Q: A leucine set between an alanine and a proline marks a loop on the target, a DUF3122 domain-containing protein. An 81-residue minibinder is modelled against this site.

Target sequence: MSLLLGSSPALAADSWSLSDGAGHRLAAKVFEQPFPEYPSGLRLRLNAVDGQTRLDHTLQLVLTDSLGQEWSLPNRSEELVQRGEAAVPAGSAQFDLDALMPRPSEALPLHLTVPTTAGAFGFDLTPEQAMTLHAMGSVPRPGTDPQA

Starting binder: DEVSLEEFIEMFERFVLEYAIRYGDQEFFDIIVPANKDFVRQTYRLNKRKGMSREEIEEYLRKFVLEIWREYMERKRRRQQ

The predicted pose of the binder on its target:
Amino acid sequence: MSLLLGSSPALAADSWSLSDGAGHRLAAKVFEQPFPEYPSGLRLRLNAVDGQTRLDHTLQLVLTDSLGQEWSLPNRSEELVQRGEAAVPAGSAQFDLDALMPRPSEALPLHLTVPTTAGAFGFDLTPEQAMTLHAMGSVPRPGTDPQA
Amino acid sequence: DEVSLEEFIEMFERFVLEYAIRYGDQEFFDIIVPANKDFVRQTYRLNKRKGMSREEIEEYLRKFVLEIWREYMERKRRRQQ
């Protein structure tokens, strides 16, 4: 029996796994902000899945590559809750992925520095994750017709 | 004729060295090989899963190293401004 697995574009709906060597584990999702009351564009959402990590809701997320390029992604964790609703969950944070410009090379290792209430935690991205960030930045919006 | 992990890493290092020699830039080799070795090991798994031939792997690695060289040169140019 043969099944096609793991080739679906629905991979954008699945979480990436991020793990350091110290027991910290996060799920990360890339998606386009669907609500008109917030600025449009891509977001990176992080959810702690280790039961202990508490994410910071104000500090920037930092990516670096092996040649010293640094990107700082603004925190957008206020978007996780409606105004006047419960506080942002401690295990979740969200960042502006449109700020990842120029897009990182798919050929260079990427290191993610995540702000937490216990300090910054670092995660090395896999080649597949680096390729996704290289390819998914500045995705043209549907219905946009270039002049030609 | 399957490419082993050791052969894959050796090809990567050789292609990096080719740029370092061609352009007289030993710093390129000295920075790139240590900084990217673990990432290259992980990339081997991706290439093996795709069932790539030796020739396809060599072509892939040549493009891979070319992209690194281009990034290196652009960063070097910006530092000199």

How do they meet?

A: That leucine is target L108, and its loop touches binder helices 2 and 3. Helix 2 also reaches the target helix beginning at P127, while helix 3 extends to target D65, L67 and Q69. All structures and binding outcomes here are computed, not measured. Each design makes replacements in the parent sequence, meaning the best binder so far, and is compared with it.

Q: Evaluate F to I at position 64: better binder, worse binder, or equivalent?

A: A worse binder, by prediction. Both side chains rest against target A107 from helix 3, so the contacts don't explain the loss. F64 stays.

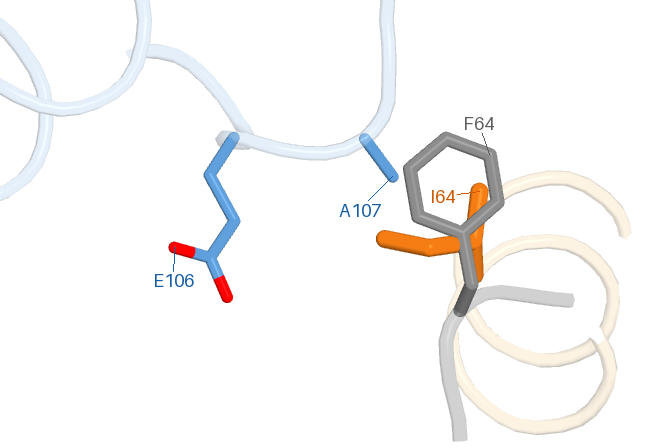
F to I at position 64 near target E106 and A107, with the old side chain gray, the new one orange and target residues blue. These views use one predicted model apiece and draw its polar contacts as dashes; a bond that most other predictions lack is treated as absent in the text.

Q: Does A to T at position 35, with L to M at position 46, favour binding or disfavour it?

A: It favours predicted binding, and both replacements enter the parent sequence. On helix 2, position 35 only grazes target S66 and P109 either way. Binder L46 touches just target E128, whereas M46 also reaches P127 and M131. Flexible methionine may cover that helix better, though neither replacement is tested alone.

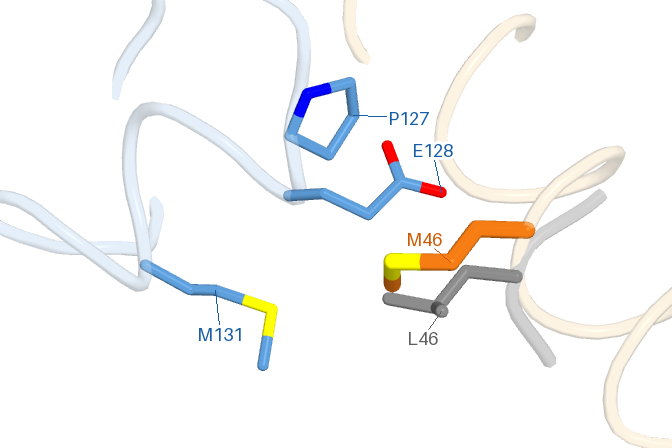
L to M at position 46, beside target P127, E128 and M131.

Q: Classify binding after I to A at position 32 and M to F at position 46: increased, decreased, or unchanged?

A: Greatly decreased in the prediction, so both are dropped. In the parent sequence, I32 on helix 2 brushes target L67 and M46 lies against the target helix. The variant cannot be placed reliably, leaving the cause unclear.

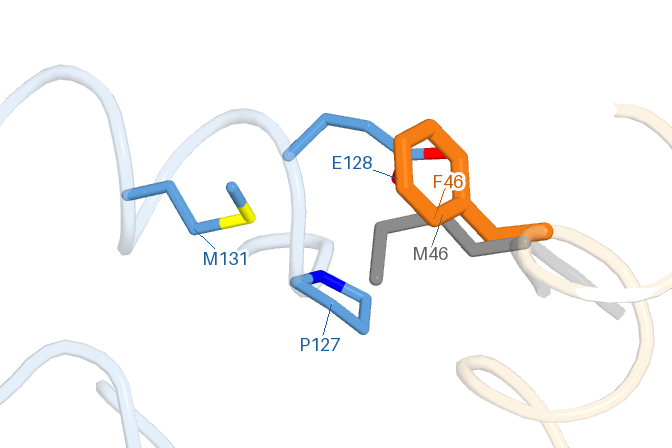
M to F at position 46, overlaid on the parent pose near target P127, E128 and M131.

Q: If the binder carried Q to E at position 42, would binding get stronger?

A: No, predicted binding stays about the same, and Q42 remains. Either residue leans on target P127 from helix 2, suggesting that this contact tolerates a charge. Elsewhere, binder E67 gains a hydrogen bond to the backbone of target E106 but also approaches its negative charge.

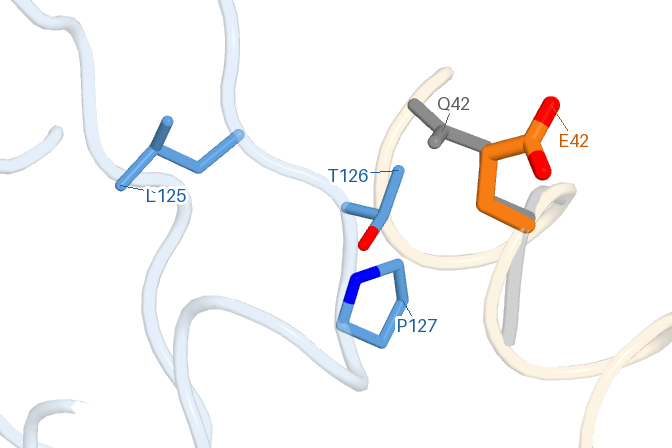
Q to E at position 42, beside target L125, T126 and P127.

Q: Do Q to M at position 42 and E to R at position 67 push affinity up or down?

A: Down, as modelled, so neither is kept. Binder M42 touches target T126 as well as P127. On helix 3, R67 forms a salt bridge with target E106 but gives up the glutamate's hydrogen bond to target S105 and contact with A107. Binder N36 also loses its hydrogen bond to target S66. The new charge pair may not repay those losses.

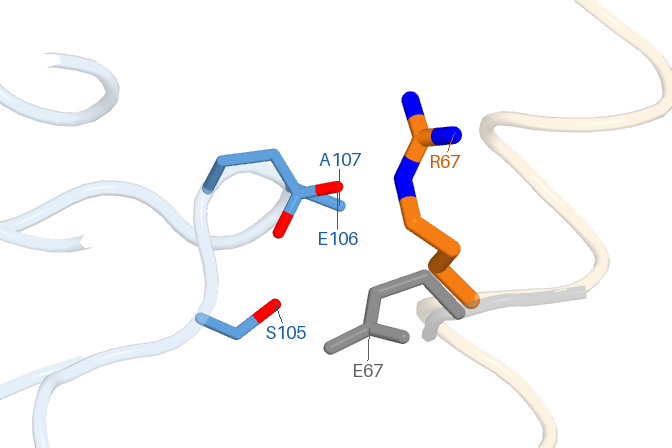
E to R at position 67, beside target S105, E106 and A107.

Q: Is I to V at position 32 worth synthesizing for tighter binding?

A: No, it is predicted to bind far worse, and I32 stays. Valine is just one carbon smaller and skims target S66 and L67, yet the binder shifts. Binder I31, T35 and N36 gain contacts with those two residues, while N36 leaves target P109 and binder F39 leaves target A107 and L108. Isoleucine may help keep helix 2 aligned.

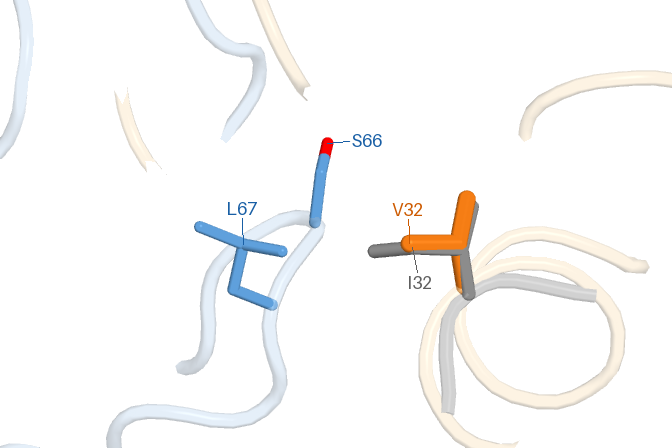
I to V at position 32 near target S66 and L67, with the old binder overlaid on the new pose.

Q: Is the binder better, worse or equivalent with I to L at position 68?

A: Worse, by prediction, so I68 remains. Both isomers sit against target A107 and L108 from helix 3. Their branching may matter, but the contacts reveal no difference.

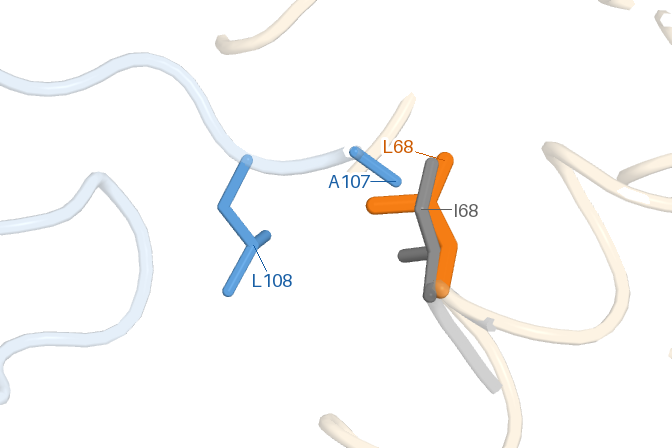
I to L at position 68, beside target A107 and L108.

Q: Does E to Q at position 71 favour binding or disfavour it?

A: It favours modelled binding, and Q71 joins the parent sequence. This helix 3 position contacts target S105 and L108 before and after. Glutamine keeps the shape without the charge, which plausibly makes it easier to tuck against a leucine.

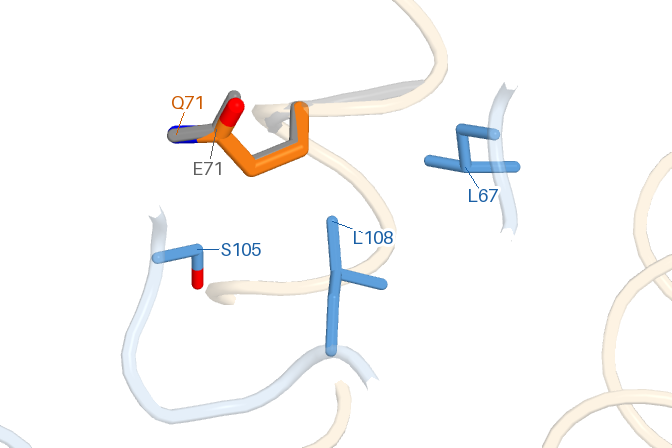
E to Q at position 71 near target L67, S105 and L108, with the old binder overlaid on the new pose.

Q: Is binding increased, decreased or unchanged by K to M at position 63 with Q to S at position 71?

A: Decreased, as computed, and neither carries forward. Position 63 on helix 3 has no lasting target contact either way. Binder S71 only grazes target L67, S105 and L108, whereas glutamine rests on the latter two. Lost reach is a plausible cause, though position 63 may contribute.

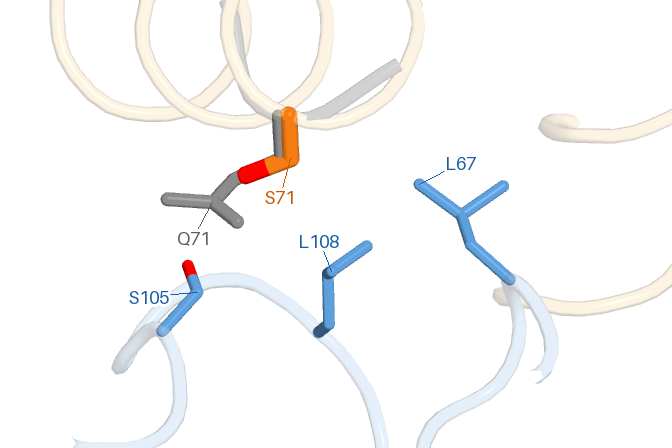
Q to S at position 71, beside target L67, S105 and L108.

Q: Would M to F at position 46 with I to W at position 68 strengthen binding?

A: No, it is expected to weaken sharply, so the parent sequence stands. Binder M46 meets the target helix and binder I68 meets target A107 and L108. Bulky rings might crowd those surfaces, but no dependable arrangement emerges to show it.

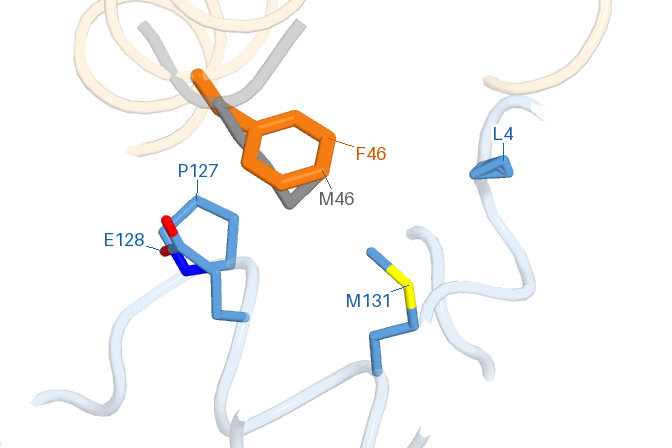
M to F at position 46, near target L4, P127, E128 and M131.

Q: Which way do R to G at position 49 and Q to M at position 71 push affinity?

A: Down, in the prediction, and both are set aside. Binder M71 retains the contacts with target S105 and L108. Glycine removes the salt bridge from binder R49 to target E128 and may loosen helix 2, although the replacements' effects cannot be separated.

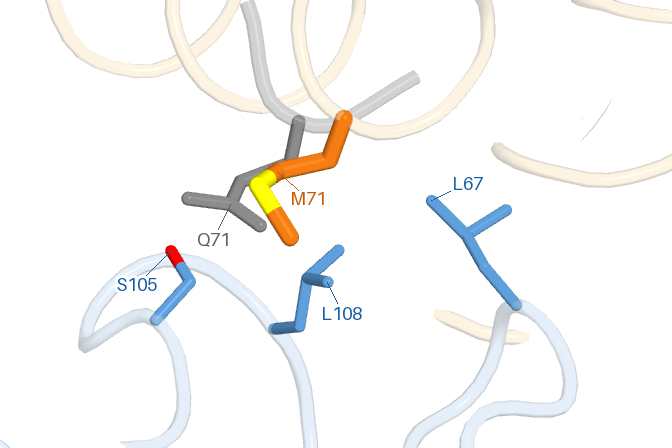
Q to M at position 71, beside target L67, S105 and L108.

Q: For tighter binding, is F to H at position 39 with I to V at position 68 worth making?

A: No, predicted binding is far worse, so neither is retained. From helix 2, F39 spans target A107, L108, P109, P127 and A130, while binder I68 shares the first two. A more polar ring and a shorter side chain could erode this nonpolar cluster, but the variant's placement is uncertain.

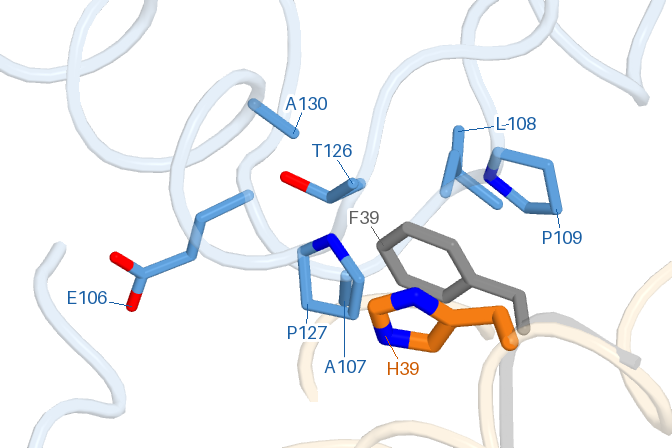
F to H at position 39, overlaid on the parent pose near target A107, L108, P109, P127 and A130.

Q: Evaluate Y to I at position 60 with E to Y at position 67: better, worse, or equivalent?

A: Far worse, as modelled, and both are discarded. Binder Y60 on helix 3 has no persistent target contact, while binder E67 hydrogen-bonds to target S105 and touches A107. Losing that bond or disturbing the binder's fold could matter, but there is no trustworthy complex to settle it.

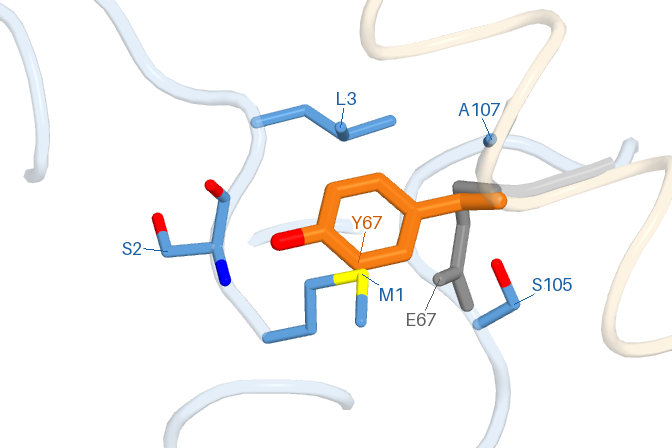
E to Y at position 67, overlaid on the parent pose near target S105 and A107.

Q: Does F to M at position 39 with E to W at position 67 favour binding or disfavour it?

A: The prediction strongly disfavours it, leaving the parent sequence unchanged. The design removes both the ring bridging the target's loop and helix and the partner of target S105. Its new contacts cannot be established, and either loss could be responsible.

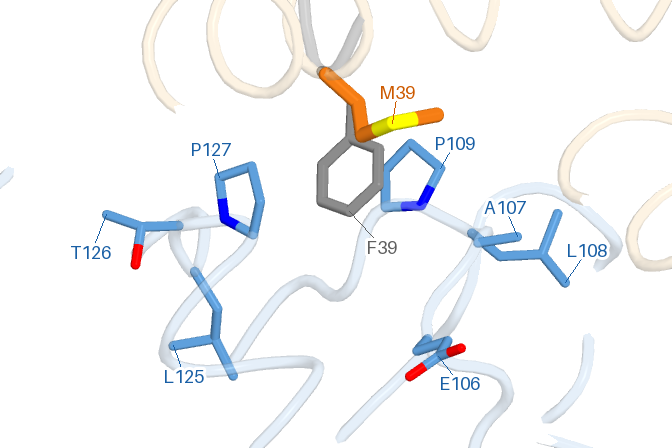
F to M at position 39, overlaid on the parent pose near target A107, L108, P109 and P127.

Q: Classify binding with F to K at position 39: increased, decreased, or unchanged?

A: Greatly decreased, by prediction, so F39 stays. No reliable binding mode appears, and here a single replacement is responsible. Lysine's charged, flexible chain probably cannot stand in for a flat ring among alanines, prolines and a leucine.

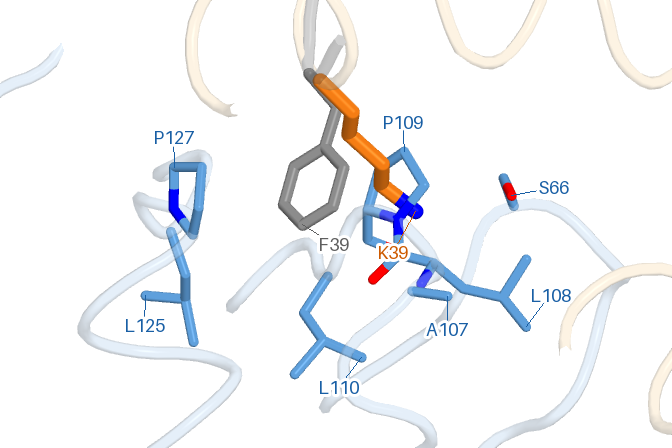
F to K at position 39, overlaid on the parent pose near target A107, L108, P109 and P127.

Q: Would F to M at position 64 make binding stronger?

A: No, computed binding is about the same, so the parent sequence keeps F64. Methionine touches target A107 more lightly, while binder T43 gains contact with target P127. An unbranched chain may fit here more easily than isoleucine does.

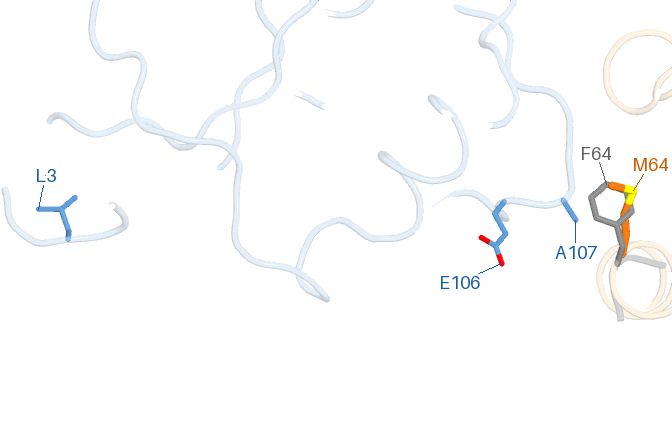
F to M at position 64, near target L3, E106 and A107.

Q: Does N to S at position 36 with F to M at position 64 move affinity up or down?

A: Up, as predicted, and both are kept. On helix 2, serine loses asparagine's hydrogen bond to target S66 and most of its contact with P109. Binder M64 just brushes target A107. Since M64 alone changes little, S36 seems to supply the gain, at least alongside it. These lighter contacts don't explain why.

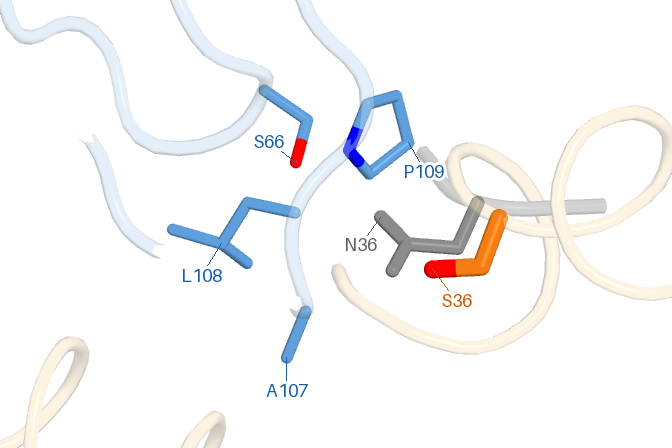
N to S at position 36, beside target S66, A107, L108 and P109.

Q: Which design is best overall?

A: That latest one, with T35, S36, M46, M64 and Q71. It is predicted to bind far better than the starting binder, with a confidently modelled interface.

Final binder: DEVSLEEFIEMFERFVLEYAIRYGDQEFFDIIVPTSKDFVRQTYRMNKRKGMSREEIEEYLRKMVLEIWRQYMERKRRRQQ

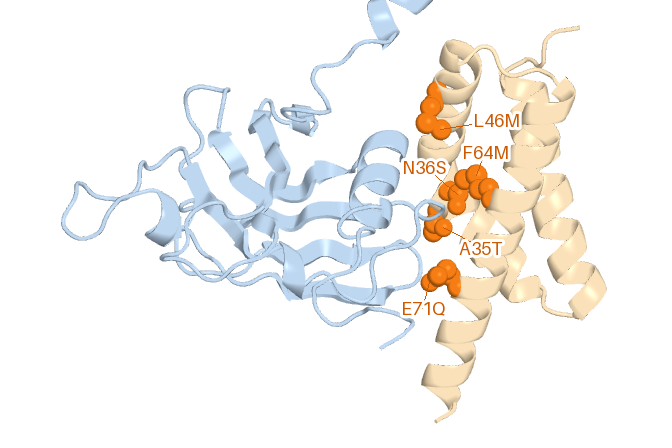
The final complex, with the target pale blue, the binder pale orange and side chains that differ from the start as orange spheres.

Q: What does this target want from a binder?

A: The predictions favour a nonpolar centre: aromatic F39 between the target's loop and helix, isoleucine at 68 against target A107 and L108, and isoleucine at 32 beside target L67. Around it, they favour neutral Q71 and, as pairs, T35 with flexible M46 and small S36 with M64.

The best design also keeps binder Q42 on target P127, binder R49 paired with target E128, and binder E67 bonded to target S105. Binder Y72 meets target L67 and binder R75 engages target D65 and Q69, though neither is varied.

The predictions argue against lysine at 39 and even mild replacements such as valine at 32, isoleucine at 64 or leucine at 68. Aromatic rings at 46 or 67 also look risky, though that evidence comes only from paired replacements.